The target is a TrfB-related DNA-binding protein from Pseudomonadota.

Target sequence: MARLSKMAGALTAQEYEDAARRHPRLSAKAKNVAKAILVDGCTLDDVAEKHATSKQLAHAWASKIYDVFAPEGWVTETVILPPEMMEQVRIMEQEAREAWQASLASPRIVRRAG

Starting Fv, numbered sequentially along each chain: VH: EVQLQQSGPELVQPGASVKISCKTSGYNITVIRMHWVKQSHGKSLEWIGGIYVILDLISYKQSFKDKATLTVDKSSSTAYMELNSLTSEDSAVYYCATGLFRYWGQGTLVTVSA VL: DILLTQSPAILSVSPGERVSFSCRASQSVGNKLHWFQQRINGSPRLLIEYISKSASGIPSRFSGSGSGTDFTLTINSVESEDIADYYCQQSYSAPHTFGSGTKLEIK

Predicted structure:
Amino acid sequence: MARLSKMAGALTAQEYEDAARRHPRLSAKAKNVAKAILVDGCTLDDVAEKHATSKQLAHAWASKIYDVFAPEGWVTETVILPPEMMEQVRIMEQEAREAWQASLASPRIVRRAG
Amino acid sequence: EVQLQQSGPELVQPGASVKISCKTSGYNITVIRMHWVKQSHGKSLEWIGGIYVILDLISYKQSFKDKATLTVDKSSSTAYMELNSLTSEDSAVYYCATGLFRYWGQGTLVTVSA
Amino acid sequence: DILLTQSPAILSVSPGERVSFSCRASQSVGNKLHWFQQRINGSPRLLIEYISKSASGIPSRFSGSGSGTDFTLTINSVESEDIADYYCQQSYSAPHTFGSGTKLEIK
């Protein structure tokens, strides 16, 4: 599975901003390139040309931010499932991510028991 | 497969409250995000908020945070939205939706009469 | 909040014609733009997700395109069952927002 195809357009703007804050030492150019890939879905070829950088660097910058976008305690697993079940898993992932991002965009009213 | 069955139409007085139900079948209500959407007559759809039980997250659009209250009763697999302090501007069809908006309830008409 | 503006408000076409619905976003929404159909007295129905990916069971006459802030839903040969309201929706940032809608009339 190509990690790049998973990353392109994978984040909302809010997911990107939260993740990018966790890498304060990345340059503005690196962050702009990563945003173009992760949020806007631009290809490595397009961003490398537009931003005068290599495809290898663009991939590395996007990966650094992609690796930290998930909330603490969330996990990544590789699974083997029938196609119909895999689609359900993708829907669950997106619903969870959108719910988390919505809680960050508004005052949180979540009441945790534990 | 997944089905969402909403409670029937409501005719209510200004200032009253109403509680709309959305019963799920074919899926576990605790692991799906349930959205609520308002549609005033002849107007577009407006997202109200969403509840995701397993993540302990409830989110509201700012304009609805003091109007709507979202809950879930796990034992009956039913999501609820309560609207308080009703005015004529609250007259609308209200939908529940899940699965990244792939599954919708049939809608509940709320009419606030003078 | 991201505003989605659809134009025109009403499209009136003959059966078999090609029709296009416009959706413009107040800021870039990346690829997170989706289209819904709502027939009279019906619930919304997902048609197209992520700009151009057809939802399950959607006829091939429906297609989507666009990028950035300008998006288009196209029906390449309108049928009478396509009489409905059509909405775009963005999932780029909270809160989710829907477009103003375009009503398709036949004839």

All structures and binding effects here are computed predictions, not measurements.

## Design 1: VH 99

VH G99→K is predicted to enhance affinity and becomes the baseline. The starting Fv never settles convincingly on the target. Now the CDR-H3 lysine hydrogen-bonds to target Q88 and rests against I91, while its backbone bonds to E95. A long side chain plausibly supplies an anchor that glycine cannot.

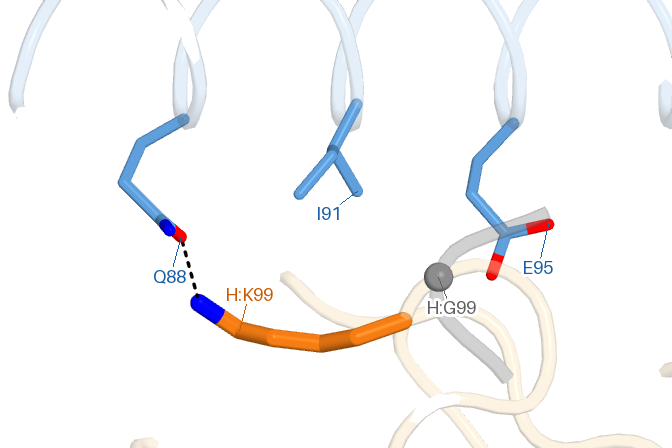
VH G99→K near target Q88, I91 and E95, with the old side chain gray, the new one orange and target residues blue. The close-ups each come from a single predicted structure, whose polar contacts are dashed; the text counts only contacts that most of the models share.

## Design 2: VH 33

VH R33→Y is a probable wash for modelled binding, so the baseline stays. In CDR-H1, tyrosine keeps arginine's packing against target E95 and A99, adds E98, and bonds to E95 through its backbone. VH S59 and Y60 gain hydrogen bonds, but VH K99 loses its bond to target Q88, perhaps cancelling the benefit.

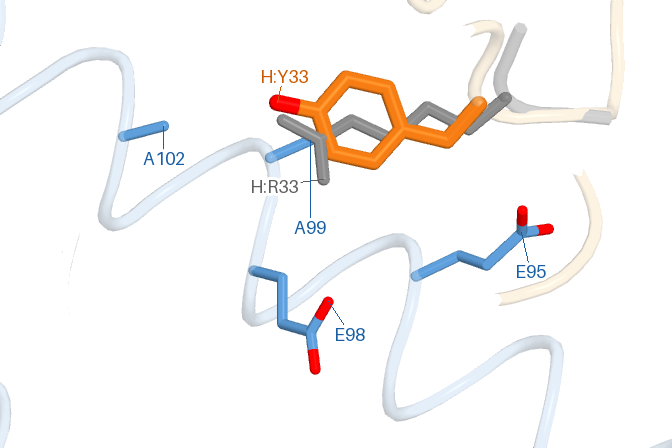
VH R33→Y beside target E95, E98 and A99.

## Design 3: VH 100 and 102

Swap in VH L100→R + R102→I and predicted binding is far weaker, with no reliable docking. In CDR-H3, L100 lay against target I91, Q94 and E95, and R102 formed a salt bridge with E87. Charging a greasy contact and removing an ion pair could each do harm.

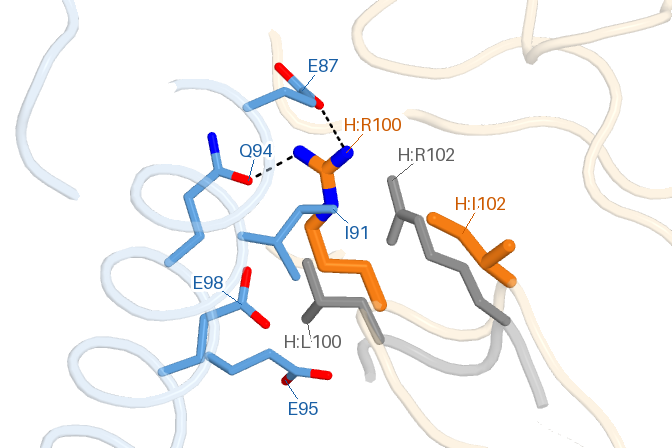
VH L100→R + R102→I near target E87, I91, Q94 and E95.

## Design 4: VH 55

With VH L55→V, the Fv is expected to bind less tightly. The CDR-H2 leucine packs against target A96, whereas valine only grazes W74, apparently too short to do the same job. Despite new contacts from VH Y52 and L57, VL K53 also loses its salt bridge to target E87.

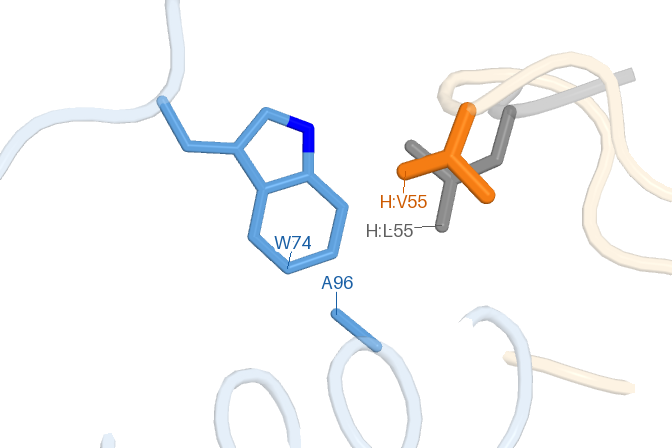
VH L55→V with target W74 and A96.

## Design 5: VH 100 and VL 50

VH L100→M + VL Y50→F is predicted to lower affinity. Methionine keeps target Q94 and E95 but trades hydrophobic I91 for charged E98, plausibly a poorer partner. The CDR-L2 phenylalanine sits closer against target Q94 than tyrosine did, without rescuing the pair.

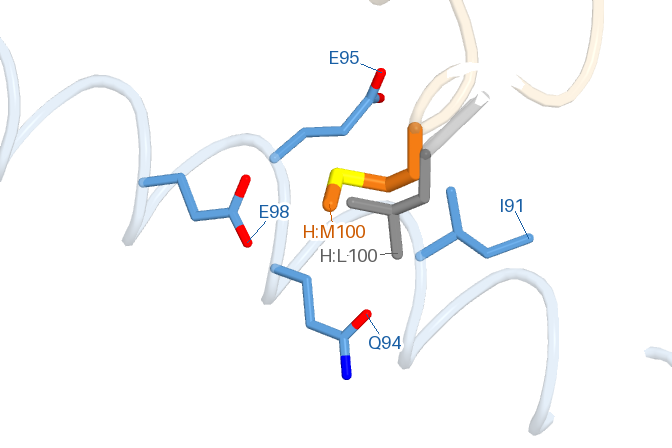
VH L100→M among target I91, Q94, E95 and E98.

## Design 6: VH 100 and VL 92

For VH L100→F + VL Y92→L, the models suggest a probable impairment. Like methionine, phenylalanine leaves target I91 for E98. In CDR-L3, leucine loses tyrosine's hold on target T12 and A13. New polar contacts form with target Q94 and E95, but VH R102 gives up its bridge to E87.

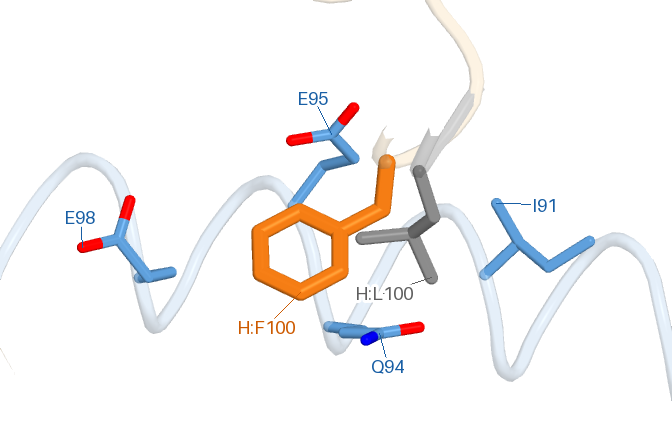
VH L100→F among target I91, Q94, E95 and E98.

## Design 7: VH 52 and 99

Put in VH Y52→L + K99→R and the Fv ends up a far weaker predicted binder, with no dependable pose. The CDR-H2 ring had covered target E95 and A96, and the lysine had reached Q88 and I91. Losing the ring or fitting arginine's bulkier tip could be responsible.

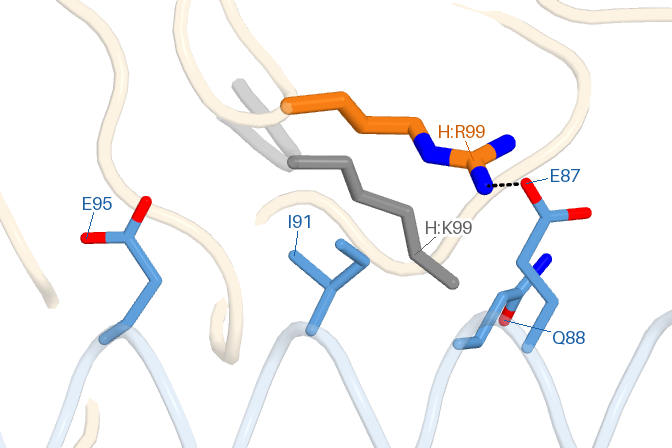
VH K99→R near target E87, Q88, I91 and E95.

## Design 8: VL 92 and 96

With VL Y92→S + H96→P, the modelled Fv binds more tightly, giving a new baseline. Serine keeps a hydrogen bond to the backbone of target A13 and adds main-chain bonds to T12 and Q14. Proline gives up only histidine's faint contact with target E98.

VL A94 now bonds to target Q14 too, and VL K32 to the backbone of G9. A smaller residue and a stiffer CDR-L3 may let the backbones meet, though neither edit is tested alone.

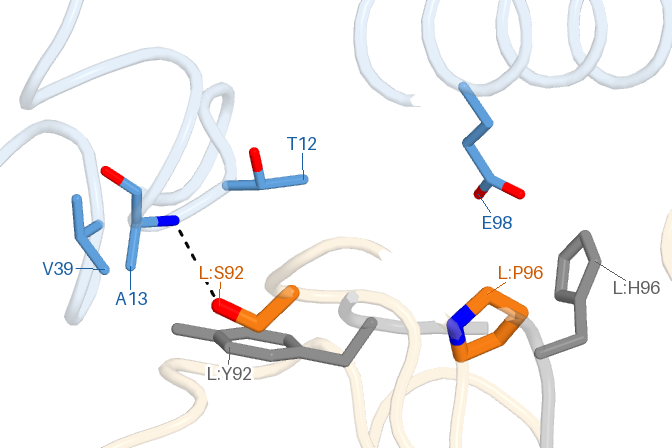
VL Y92→S + H96→P with target T12, A13, V39 and E98.

## Design 9: VH 33 and VL 32

VH R33→Y + VL K32→N is computed to lower affinity sharply, leaving the docking uncertain. The arginine had packed on target E95 and A99, and the CDR-L1 lysine had held G9 and T12. Since tyrosine was tolerated earlier, suspicion falls on the lysine's loss or on the combination.

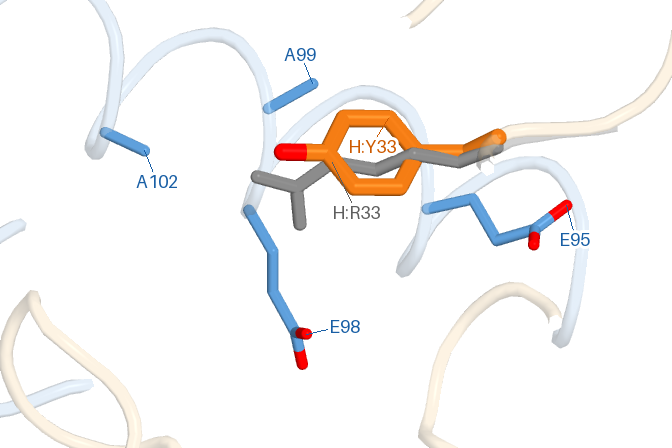
VH R33→Y laid onto the earlier design's pose, beside target E95, E98 and A99.

## Design 10: VL 32

VL K32→N alone is a probable impairment in the models. The shorter asparagine loses the bond to target G9 and just brushes T12. VL A94's bond to target Q14 and VH I58's packing on R111 also go. This edit thus seems to explain part of the previous drop.

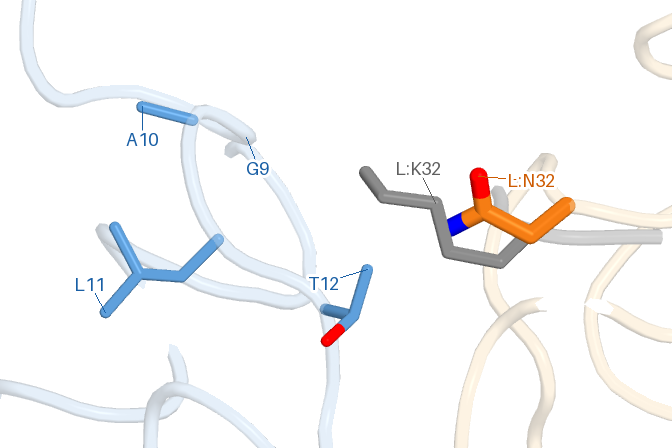
VL K32→N along target G9, A10, L11 and T12.

## Design 11: VH 33

Swap in VH R33→S and expected binding falls steeply, with no trustworthy pose. Serine is probably too small to cover target E95 and A99 as arginine does. Given tyrosine's showing in design 2, bulk seems to matter more here than positive charge.

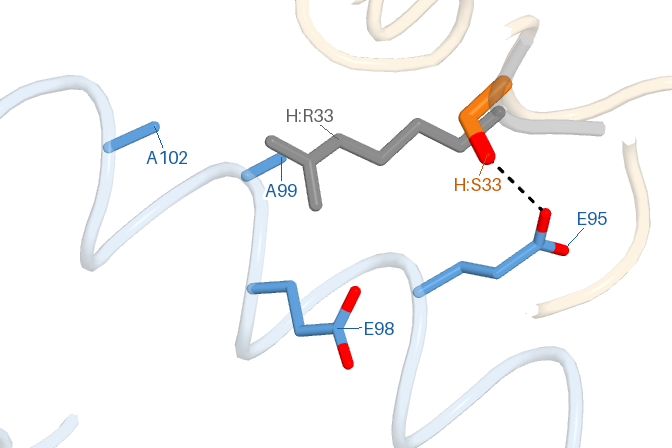
VH R33→S beside target E95, E98 and A99.

## Design 12: VH 32, 56 and 59, and VL 53

With VH I32→P + D56→N + S59→F + VL K53→R, the Fv is predicted to bind far less tightly and has no settled placement. VH D56 had paired with target R112, VL K53 with E87, and VH S59 had rested on A102. VH I32 only skimmed target E95. A lost charge, a crowding ring or a proline-distorted loop could each contribute.

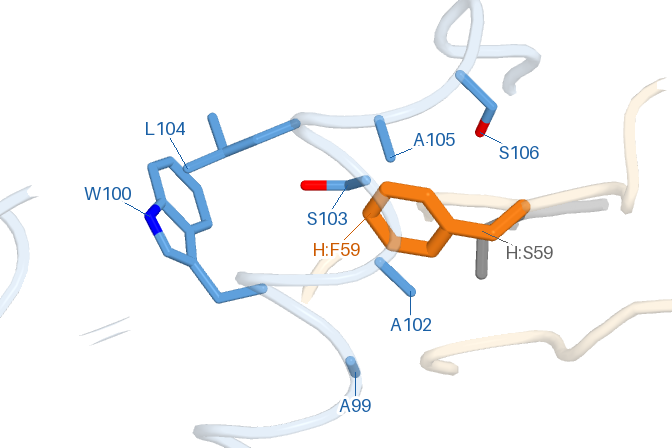
VH S59→F laid onto the earlier design's pose, near target A99, A102 and S103.

## Design 13: VH 28, 31 and 33, and VL 55

VH N28→D + V31→L + R33→Y + VL A55→L is predicted to enhance affinity and becomes the baseline. Tyrosine again extends the packing to target E98. As in design 2, VH S59 bonds to the backbone of target S103 and VH Y60 to S106. Y60 also meets target R108, although VH I58 leaves R111 and VL K53 leaves E87.

VH 31 scarcely reaches target E95 either way, and VH 28 and VL 55 make no lasting contact. Tyrosine alone was neutral earlier, so no single edit earns the credit.

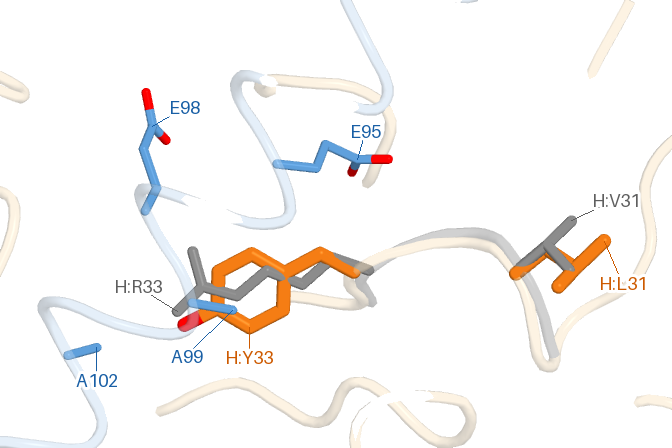
VH R33→Y + V31→L near target E95, E98 and A99.

## Design 14: VH 57 and VL 91

VH L57→W + VL S91→D looks like a large impairment in the models, which find no convincing complex. The CDR-H2 leucine had nestled among target A99, W100, S103 and I109, where tryptophan may not fit. Aspartate puts a negative charge where serine grazed target T12 and E98, possibly repelling the latter.

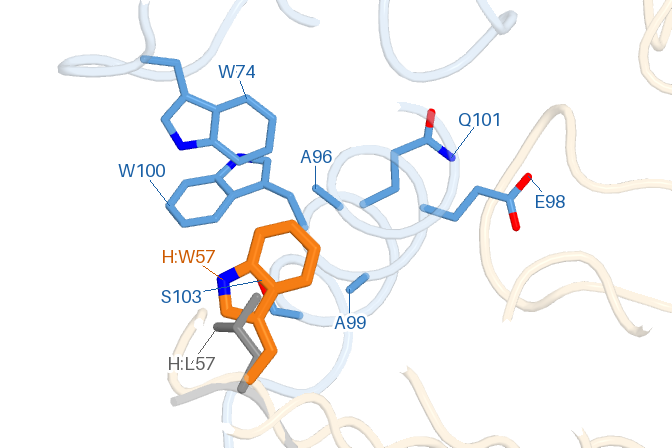
VH L57→W laid onto the earlier design's pose, near target A99, W100 and S103.

## Design 15: VL 32

Make VL K32→N now and predicted binding about matches the baseline, which stays. Asparagine again forfeits the bond to target G9, only brushing L11 and T12. This time no contacts are lost elsewhere, so the lysine's value seems to depend on the rest of the Fv.

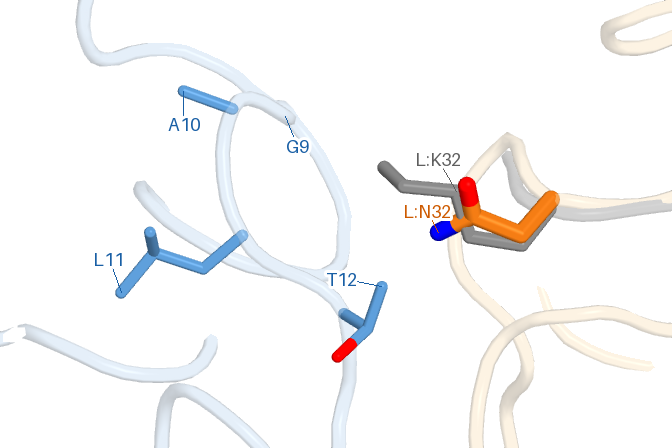
VL K32→N along target G9, A10, L11 and T12.

## Design 16: VH 58 and VL 30

With VH I58→W + VL G30→Y, the Fv appears less tightly bound in the models. Both rings turn glancing contacts into packing, tryptophan on target A113 and tyrosine on A13, V39 and D40. But VH S59, VH Y60 and VL S92 lose contacts with target S103, R108 and T12, respectively. Bulk at the edges may displace better interactions.

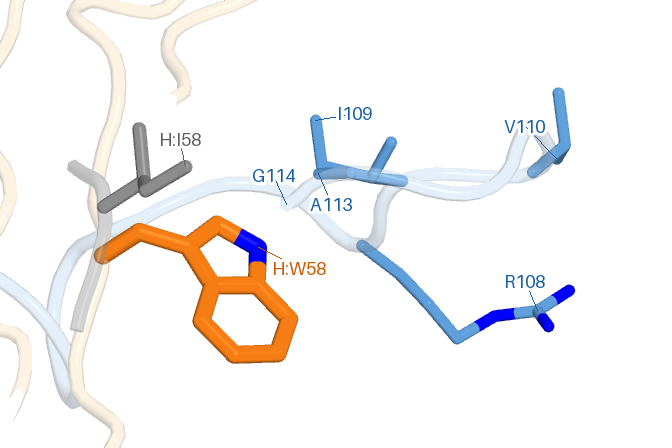
VH I58→W near target R108, I109, V110 and A113.

## Design 17: VH 101 and VL 32

VH F101→Y + VL K32→N is computed to enhance affinity and is kept. Asparagine again trades the bond to target G9 for light contact with L11 and T12. Since it was neutral alone on this baseline, the CDR-H3 tyrosine probably tips the balance. Neither ring at VH 101 steadily touches the target, so the contacts don't explain the gain.

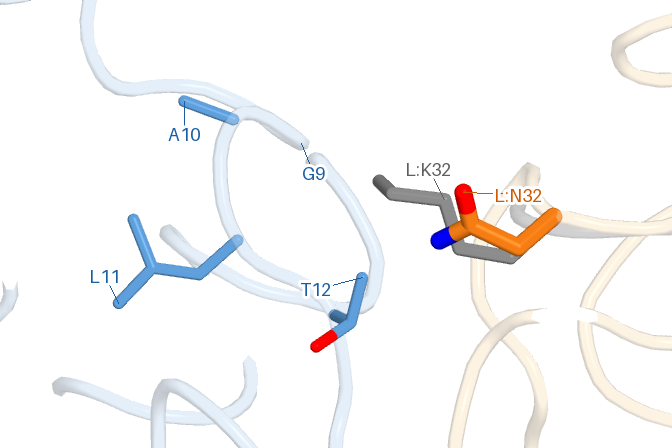
VL K32→N along target G9, A10, L11 and T12.

## The resulting Fv

Design 17 is the best overall, with a confidently modelled interface and far better predicted binding than the start. It carries VH N28→D + V31→L + R33→Y + G99→K + F101→Y and VL K32→N + A55→L + Y92→S + H96→P.

Final sequence: VH: EVQLQQSGPELVQPGASVKISCKTSGYDITLIYMHWVKQSHGKSLEWIGGIYVILDLISYKQSFKDKATLTVDKSSSTAYMELNSLTSEDSAVYYCATKLYRYWGQGTLVTVSA VL: DILLTQSPAILSVSPGERVSFSCRASQSVGNNLHWFQQRINGSPRLLIEYISKSLSGIPSRFSGSGSGTDFTLTINSVESEDIADYYCQQSSSAPPTFGSGTKLEIK

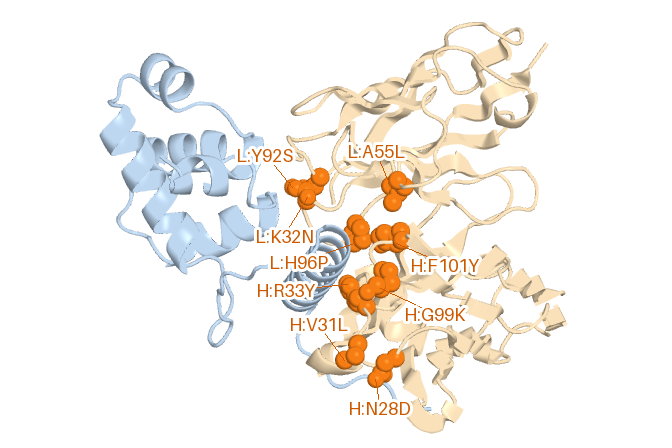
The whole final complex, with the target pale blue, the binder pale orange and side chains that differ from the start as orange spheres.

## What this target wants

The predictions favor broad coverage of the target's helical stretch from E87 to S103. In CDR-H3, that means lysine at VH 99 and leucine at VH 100 against target I91 and E95, with arginine at VH 102 pairing with E87. Farther along, they favor a large residue at VH 33, tyrosine at VH 52 and leucines at VH 55 and 57, covering target E95, A96, A99 and W100.

The flanks rely on hydrogen bonds involving backbone. Serine suits VH 59, beside target S103, while VH Y60 bonds to S106. Serine at VL 92, introduced with proline at VL 96, engages target T12 through Q14.

The clearest things to avoid are shrinking VH 33 or 55. Designs that replace VH L100 or add large rings at VH 57, 58 or 59 also fare worse in the predictions, though always alongside other edits. VL 32 depends on context, so an edit that costs binding in one model is worth retrying on a later baseline.